# Refining a minibinder against ribosome-binding factor A

The target, bacterial ribosome-binding factor A: MGQVMGVSAKRHQRVADAIQEALAEILRRVKDPRVGMAAVTGVELSPDLRHARVRISVIGDEAERQRTMEGLEHARGFIRSELGRAVRLRHVPELDFRLDDSAAYSVRIAQILREIRPSDDVSAPGPDRAEASREEDAH

The starting binder, an 80-residue protein with three helices: MTEREKVFLRLFNAARQYLEYIIQRTKDEALRRRFERKRRLVERLIRSIREGREDPYSEEEKLNIIRDVLYLAYAWYRRQ

Structure prediction before any mutation:
Amino acid sequence: MGQVMGVSAKRHQRVADAIQEALAEILRRVKDPRVGMAAVTGVELSPDLRHARVRISVIGDEAERQRTMEGLEHARGFIRSELGRAVRLRHVPELDFRLDDSAAYSVRIAQILREIRPSDDVSAPGPDRAEASREEDAH
Amino acid sequence: MTEREKVFLRLFNAARQYLEYIIQRTKDEALRRRFERKRRLVERLIRSIREGREDPYSEEEKLNIIRDVLYLAYAWYRRQ
């Protein structure tokens, strides 16, 4: 049985990453109709690994964001149970769902794109907005 | 992994999840196949970042891929 002793920030981060991957998959299986198009964008574990703050980014308006968070809160027991099956953890953390400032990072992405291309040469940003042409050579 | 790579990983992971949501729910087979191709591209980029491997896309091209997914996700959402 491996000891947690000597597992510093590295193990803590690996557990958080594993939880994040598992939650992304579990979210797709939540049946609550209030839960919309949502993504897990981050997981922060408490130092004792018993609580996980889960950042959620939602596509939609403010009402959709609120309904999604209500649905996730309602499904929290199911999600935590599924997490326990998906990841081999000594303790399945309690989950605290928080809206991500994802509107800020979506706006930030648009700003970054504008700053990177000040010449306004975006008429065809890569001719394959649907598919990358570089991938066709793998045919 | 650099801080810049961490940002891209976060953005691509979000993009993948939005694509998976749409793929699961759309009844339009052609649209589903388009989104599935985008999801596979995003998944390859996620793997490259995690494994520290180079990929053929510049940072600008990666941002364009992310923006395209977000635009399509919002467009799809508004039609529901």
């Amino acid at each position: 049985m491996g000891q947690v002793m000597g597992v510093s920030a590295k193990r803590h981060q690996r557990v958080a990453d594993a939880i994040q991957e598992a939650l992304a998959e579990i979210l797709r299986r939540v049946k609550d109709p209030r839960v919309g198009m949502a993504a897990v964008t981050g997981v922060e574990l408490s130092p004792d690994l018993r609580h996980a703050r889960v950042r959620i980014s939602v596509i939609g308006d403010e009402a959709e964001r609120q309904r999604t968070m209500e649905g996730l809160e309602h499904a929290r027991g199911f999600i935590r149970s599924e997490l326990g099956r998906a990841v081999r953890l000594r303790h399945v953390p309690e989950l605290d769902f928080r809206l991500d400032d994802s509107a800020a990072y979506s706006v930030r992405i648009a700003q970054i794109l504008r700053e990177i291309r000040p010449s306004d040469d975006v008429s065809a940003p890569g001719p394959d907005r649907a598919e990358a042409s570089r991938e066709e050579d793998a045919h | 992994m650099t801080e810049r790579e961490k940002v891209f990983l976060r953005l691509f992971n979000a993009a993948r999840q939005y694509l998976e949501y749409i793929i699961q729910r759309t009844k339009d087979e052609a649209l589903r196949r388009r989104f599935e191709r985008k999801r596979r591209l995003v998944e390859r980029l996620i793997r490259s970042i995690r494994e520290g491997r180079e990929d053929p896309y510049s940072e600008e091209e990666k941002l364009n891929i992310i923006r395209d997914v977000l635009y399509l996700a919002y467009a799809w959402y508004r039609r529901q």

The site centered on target strands carrying Ala38 to Thr41 and Ser57, bordered by two hydrophobic loop residues, Met37 and Ile59. Target helices added the charged Glu21 and Arg28, along with Tyr105 and Ile109. The binder's first helix made most of the contacts, while its third helix rested against the loops.

All structures and effects on binding described here came from a prediction model, so they are plausible estimates and not measurements. Each mutant was made from the running best and compared with it.

## 1. Glutamate 59 to proline

Replacing binder glutamate 59 with proline left predicted binding essentially unchanged. The binder shifted on the target, but neither side chain made a lasting contact from this position early in the third helix. The starting design remained the running best.

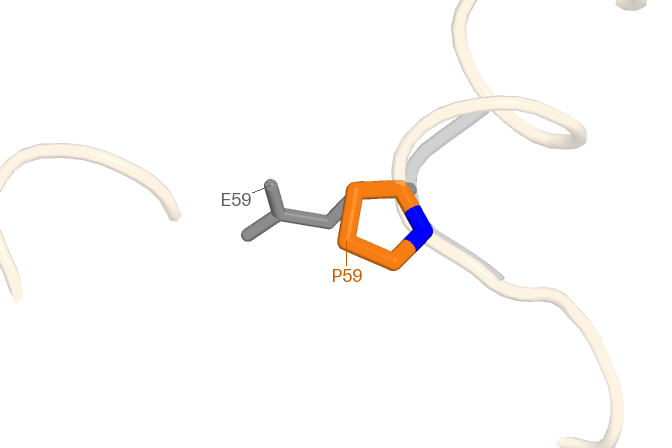
Glutamate 59 to proline, with the old binder overlaid on the new pose, the old side chain gray and the new one orange; target residues, blue in the close-ups, were too distant to draw. Dashes in these pictures mark polar contacts in a single prediction; the text follows the consensus of the predictions, so the two can differ.

## 2. Arginine 16 to serine and arginine 37 to isoleucine

This double mutant scored below the running best. In the first helix, binder Arg16 had formed a salt bridge with target Glu21, which the short, neutral serine lost. Binder position 37, in the second helix, had no stable contact before or after. The missing bridge was a plausible cause, although the replacements were not tested separately.

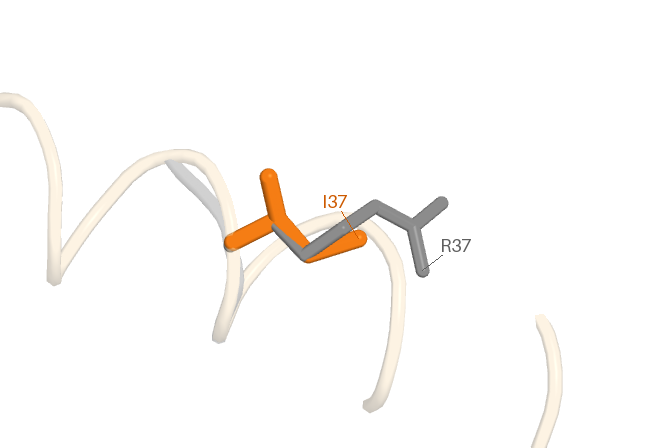
Arginine 37 to isoleucine, with the old binder overlaid on the new pose and no target residue near enough to draw.

## 3. Glutamine 17 to methionine and tyrosine 57 to phenylalanine

Together, these replacements greatly reduced predicted binding. Binder Gln17, in the first helix, had lain against target Ala24, Ala39 and Val40 and hydrogen-bonded to the Val40 backbone. Methionine kept that packing and reached target Leu27, but it had no amide for the hydrogen bond. Binder position 57, in a loop, stayed out of the interface, so the lost bond was the likelier explanation.

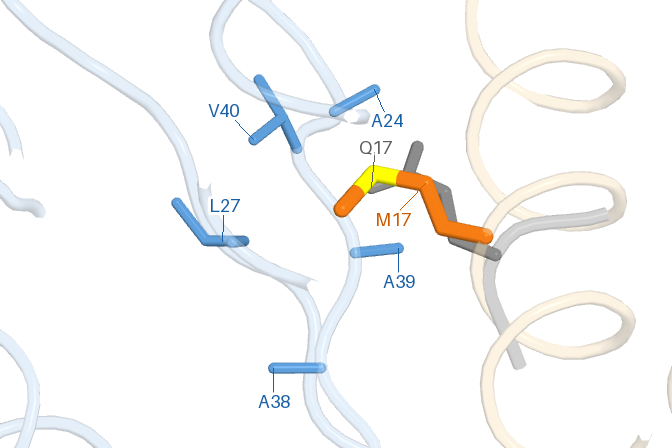
Glutamine 17 to methionine, beside target Ala24, Leu27, Ala39 and Val40.

## 4. Arginine 10 to tyrosine and glutamate 59 to proline

Predicted binding improved with this pair. Binder Arg10, in the first helix, had held its positive charge near target Arg55. Tyrosine removed that likely repulsion, leaned on target Thr41 and hydrogen-bonded to target Asp100. Because the proline alone had made little difference and still lacked a contact, the gain most likely came from the tyrosine. Both replacements were carried into the new running best.

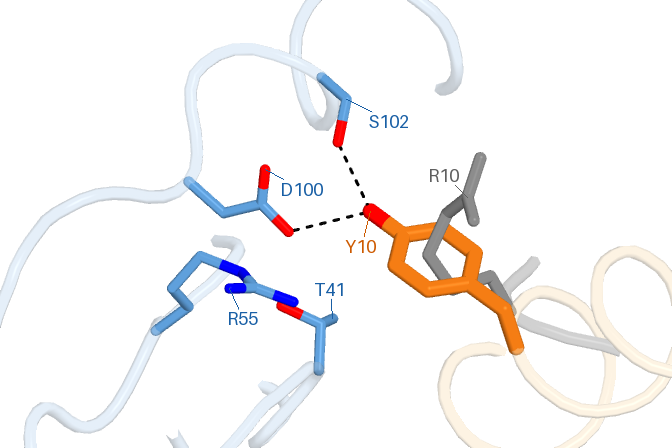
Arginine 10 to tyrosine, among target Thr41, Arg55, Asp100 and Ser102.

## 5. Isoleucine 22 to phenylalanine and leucine 70 to tyrosine

Adding these two aromatic rings was expected to reduce affinity sharply. Binder Phe22, in the first helix, met target Met37 as isoleucine had, and binder Tyr70 made a new contact from the third helix to target Tyr105. The contacts did not explain the drop, though the extra bulk may have disturbed the fit.

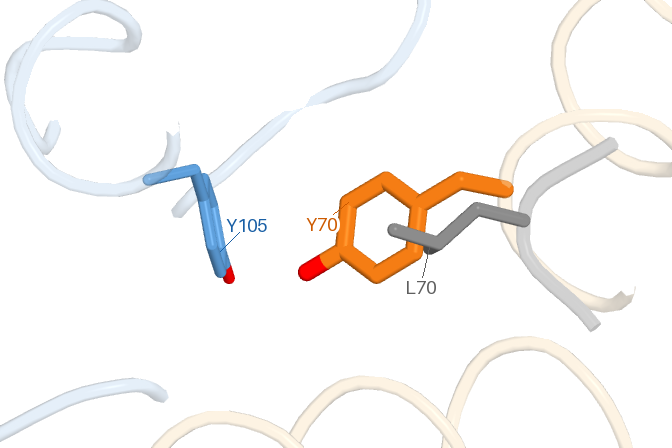
Leucine 70 to tyrosine near target Tyr105, with the old binder overlaid on the new pose.

## 6. Glutamine 24 to glutamate

With glutamate in place of binder glutamine 24, predicted binding was about the same. This first-helix position went from grazing target Arg28 to forming a salt bridge with it. However, the shifted pose also put binder Glu20 near target Glu25, and their repulsion may have offset the gain. The replacement was not kept.

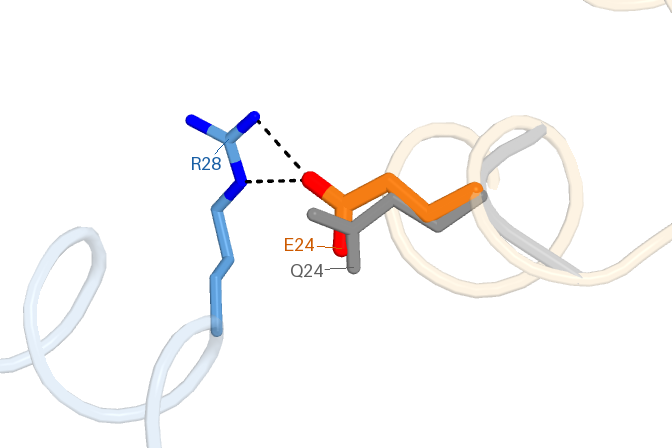
Glutamine 24 to glutamate near target Arg28, with the old binder overlaid on the new pose.

## 7. Alanine 14 to methionine and arginine 37 to tryptophan

This mutant scored level with the running best and was set aside. Binder Ala14, in the first helix, had only brushed target Ala39 and Thr41, whereas methionine settled against Thr41. Binder Arg37 had by now acquired a salt bridge with target Glu131, which tryptophan lost. The effects may have cancelled, or both may have been small.

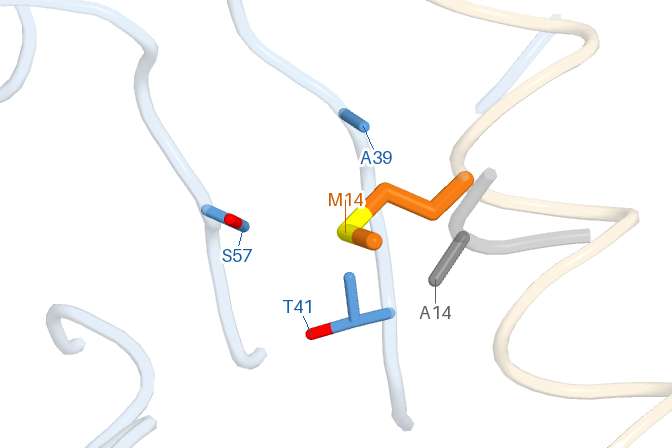
Alanine 14 to methionine, beside target Ala39, Thr41 and Ser57.

## 8. Arginine 34 to phenylalanine

Changing binder arginine 34 to phenylalanine had no clear effect on predicted binding. This second-helix arginine had also paired with target Glu131, and the ring found no lasting partner. A bridge to that stretch near the target's C-terminus apparently contributed little. The running best kept its arginine.

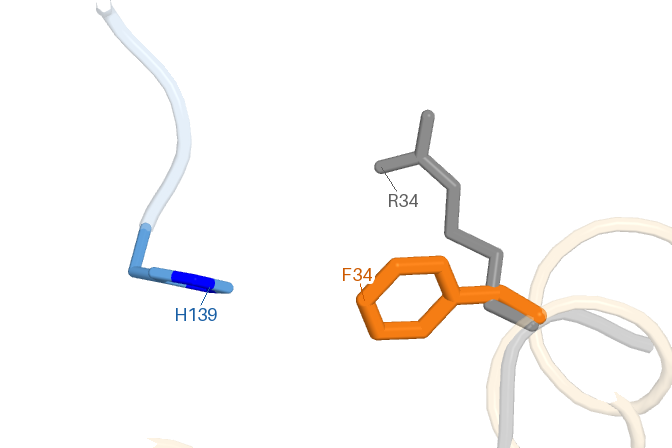
Arginine 34 to phenylalanine near target His139, with the old binder overlaid on the new pose.

## 9. Tyrosine 10 to histidine

Replacing binder tyrosine 10 with histidine reduced predicted binding. The smaller ring still lay against target Thr41 but lost the hydrogen bond to target Asp100. This suggested that tyrosine had done more than remove an unfavorable charge, and that its reach and hydroxyl group mattered too.

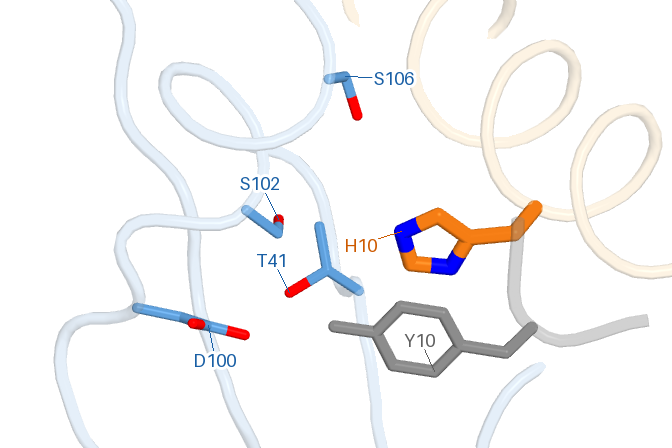
Tyrosine 10 to histidine, among target Thr41, Asp100, Ser102 and Ser106.

## 10. Leucine 70 to asparagine and alanine 75 to phenylalanine

These third-helix replacements scored below the running best. Binder Asn70 gained a hydrogen bond to target Tyr105, while binder position 75 stayed clear of the target. As in mutant 5, a new contact at position 70 accompanied weaker predicted binding. Leucine may have supported the binder's own fold, but a second replacement clouded both comparisons.

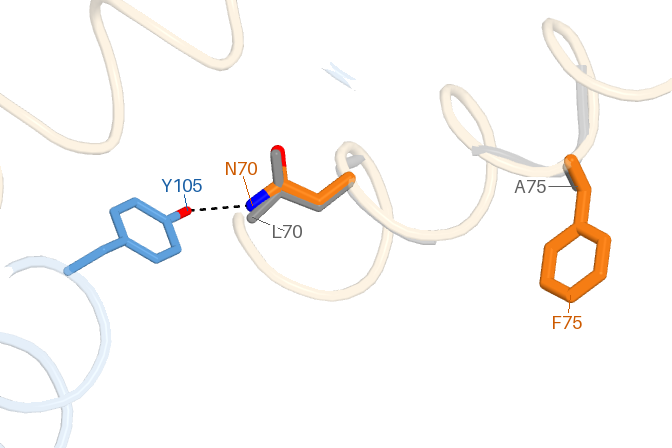
Leucine 70 to asparagine and alanine 75 to phenylalanine, with target Tyr105 drawn and the old binder overlaid on the new pose.

## 11. Alanine 73 to histidine and tyrosine 74 to arginine

Predicted binding fell steeply with this pair. In the binder's third helix, Ala73 had lightly touched target Met37 and Ile59, and Tyr74 had skimmed the same isoleucine. The mutant could not be placed reliably, so its contacts were unknown. A larger polar group and a positive charge may have been poor neighbors for those hydrophobic loop residues.

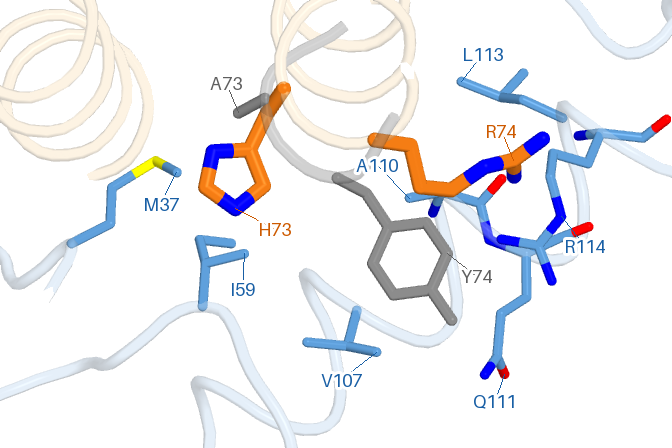
Alanine 73 to histidine and tyrosine 74 to arginine, overlaid on the earlier pose, with target residues including Met37, Ile59, Leu113 and Arg114.

## 12. Valine 7 to leucine

Exchanging binder valine 7 for leucine was expected to enhance affinity. Valine had made no lasting contact from its place early in the first helix. Leucine, one carbon longer, reached Arg108, Gln111 and Ile112 on a target helix, where the isoleucine and the carbon stems of the polar side chains offered a nonpolar surface.

As the pose adjusted, binder Tyr10 met target Ala104, binder Leu11 met target Arg108, and binder Gln24 hydrogen-bonded to the backbone of target Arg28. One small extension thus seemed to seat the whole helix better. This mutant became the running best.

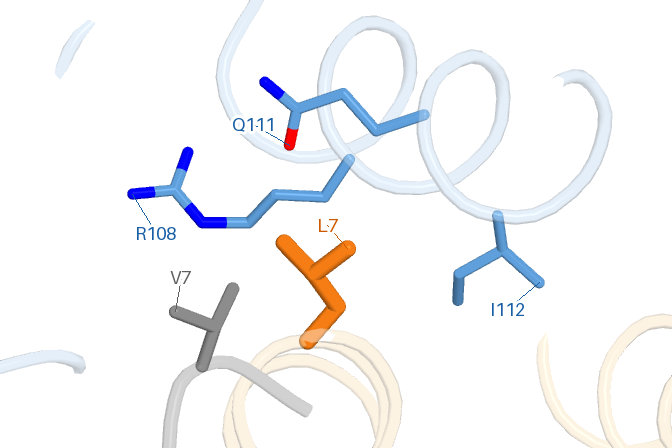
Valine 7 to leucine, beside target Arg108, Gln111 and Ile112.

## 13. Leucine 11 to glutamate and tyrosine 18 to phenylalanine

These first-helix replacements reduced predicted binding. Binder Leu11 had nestled against target Tyr105, Arg108 and Ile109, and glutamate traded that packing for a salt bridge with Arg108. Binder Phe18 kept most of the ring contacts but lost the hydrogen bonds to target Ser57 and Tyr105. Binder Leu7 and Tyr10 also lost some packing. This mutant alone could not show which replacement was responsible.

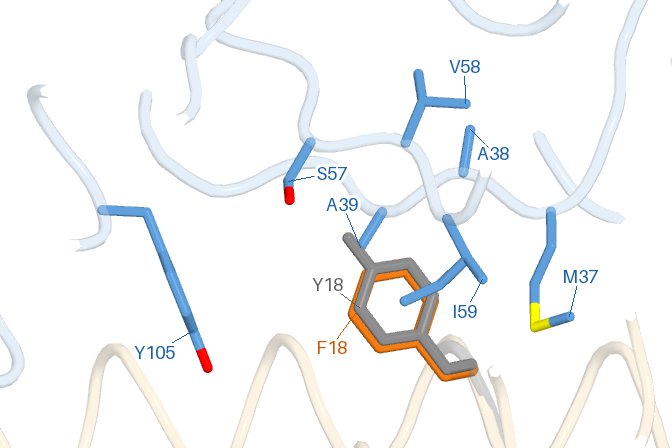
Tyrosine 18 to phenylalanine, among target Met37, Ala38, Ala39, Ser57, Ile59 and Tyr105.

## 14. Tyrosine 18 to phenylalanine and tyrosine 77 to histidine

Predicted binding was unchanged by this combination, which was not retained. Binder Phe18 again lost the hydrogen bonds but stayed against target Met37, Ala38, Ala39, Ile59 and Tyr105. In the third helix, binder His77 still touched target Ile59 and Gly60, and hydrogen-bonded to target Glu64 where tyrosine had simply rested on it.

The comparison pointed to binder Glu11 as the likelier liability in mutant 13, although the histidine might have masked a cost at position 18.

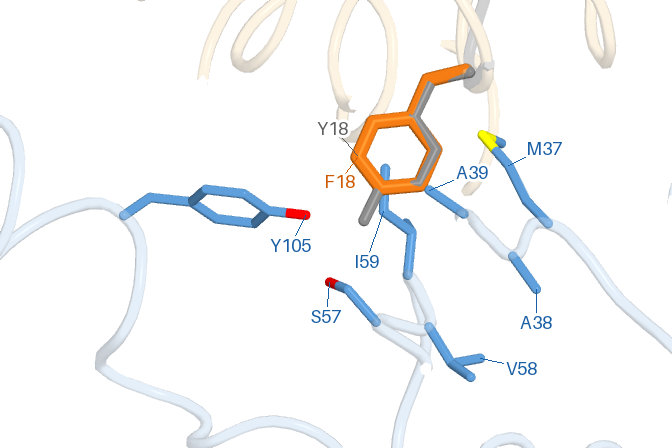
Tyrosine 18 to phenylalanine in this mutant, with target Met37 to Ala39, Ser57 to Ile59, and Tyr105.

## 15. Alanine 14 to arginine and tyrosine 74 to glutamate

The mutant carrying these two charges scored far below the running best. Binder Ala14 had come to rest on target Tyr105, whereas arginine lay against target Thr41. Binder Glu74 kept the contact with target Ile59 but brought a charge to that hydrophobic side chain. Binder Leu7 and Tyr10 lost some contacts with the target helix, and either replacement could have contributed.

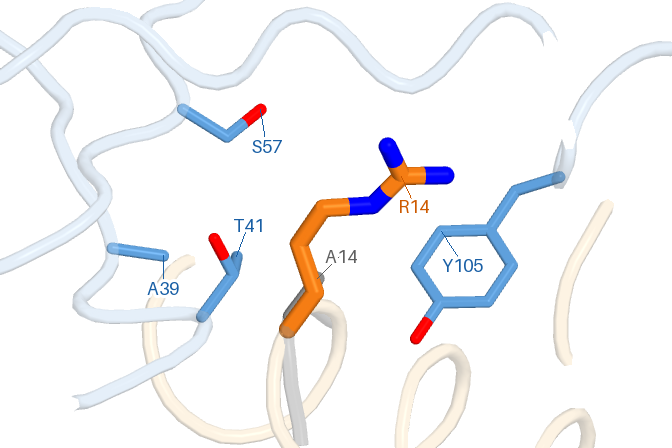
Alanine 14 to arginine, beside target Ala39, Thr41, Ser57 and Tyr105.

## 16. Glutamine 17 to lysine

Lysine in place of binder glutamine 17 greatly reduced predicted binding. No dependable pose emerged, so new contacts could not be read. Together with the methionine in mutant 3, this suggested that the spot between target Ala24, Ala39 and Val40 suited a neutral amide able to hydrogen-bond to the backbone.

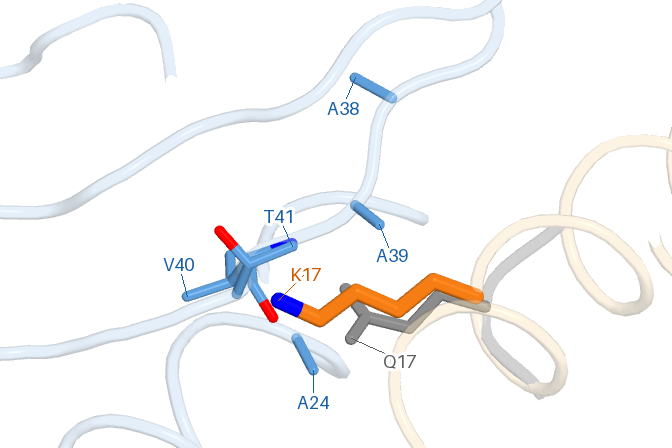
Glutamine 17 to lysine, overlaid on the earlier pose, with target Ala24 and Ala38 to Thr41.

## 17. Alanine 14 to arginine

On its own, changing binder alanine 14 to arginine was expected to reduce affinity severely. The contact again moved from target Tyr105 to Thr41, while binder Leu7, Phe8 and Tyr10 lost contact with target Gln111, Ile112 and Ala104, respectively.

Arginine was therefore enough to produce a large loss like that of mutant 15, leaving the effect of binder Glu74 unresolved. Since methionine had been tolerated here in an earlier design, the problem was probably charge combined with length, and not size alone.

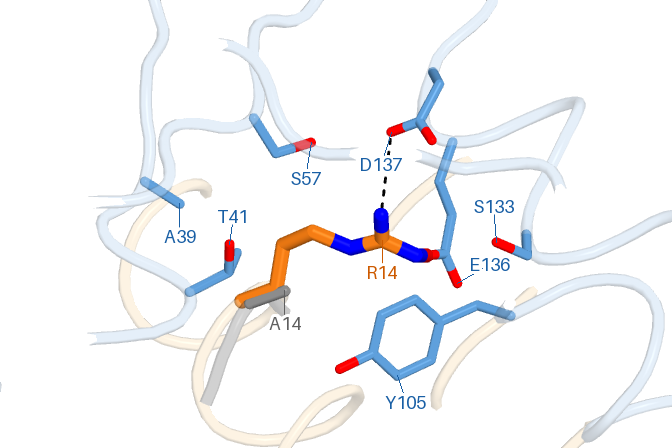
Alanine 14 to arginine, with target residues including Ala39, Thr41, Ser57, Tyr105 and Ser133.

## 18. Tyrosine 21 to leucine

Replacing binder tyrosine 21 with leucine strongly reduced predicted binding. The ring had extended from the first helix over target Gly36 and Met37. Leucine kept the methionine contact but touched target Arg28 in place of the glycine, and binder Leu7, Tyr10 and Leu11 lost some packing as the pose shifted. A flat ring probably fitted the exposed glycine backbone better than a branched side chain did.

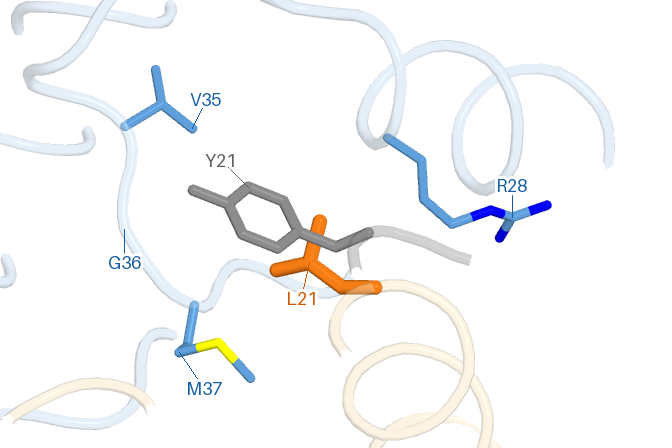
Tyrosine 21 to leucine, among target Arg28, Val35, Gly36 and Met37.

## The final design and what the target favored

The best design overall was mutant 12: MTEREKLFLYLFNAARQYLEYIIQRTKDEALRRRFERKRRLVERLIRSIREGREDPYSPEEKLNIIRDVLYLAYAWYRRQ

It carried valine 7 to leucine, arginine 10 to tyrosine and glutamate 59 to proline. Its predicted binding was greatly improved over the start, and its interface was modelled with confidence. Binder Pro59 ended up against target Ile116, but it had shown no benefit when tested alone.

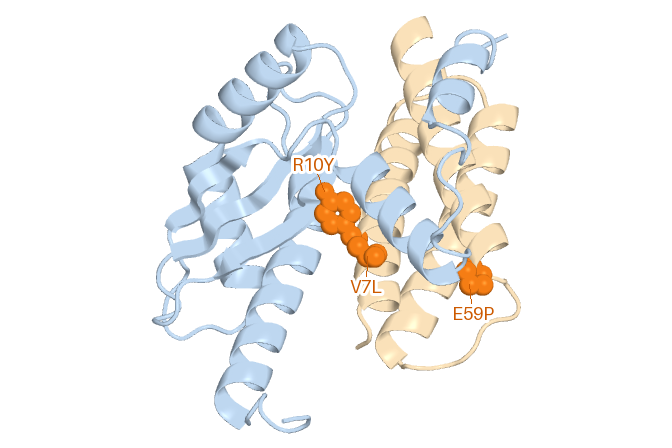
The final complex, with the target pale blue, the binder pale orange and the side chains that differ from the start as orange spheres.

The predictions favored an interface carried by the binder's first helix. Toward one end, they favored leucine at position 7, and probably at 11, against the target helix spanning Tyr105 to Ile112. They also favored a tyrosine at binder position 10 that could reach target Asp100, and an uncharged residue such as alanine at binder position 14.

Farther along, the preferred binder residues were glutamine at 17 for the target's Val40 backbone, an aromatic ring at 18, and tyrosine at 21 over target Gly36 and Met37. Binder Arg16, paired with target Glu21, also appeared worth keeping. In the third helix, less direct evidence supported retaining binder Leu70, Ala73 and Tyr74 near target Tyr105, Met37 and Ile59.

The predictions argued against positive charge at binder positions 10, 14 and 17, against swapping the ring at 21 for leucine, and probably against glutamate at 11. An added contact or salt bridge was often not enough to improve predicted binding, so each was best weighed against what the rest of the interface lost.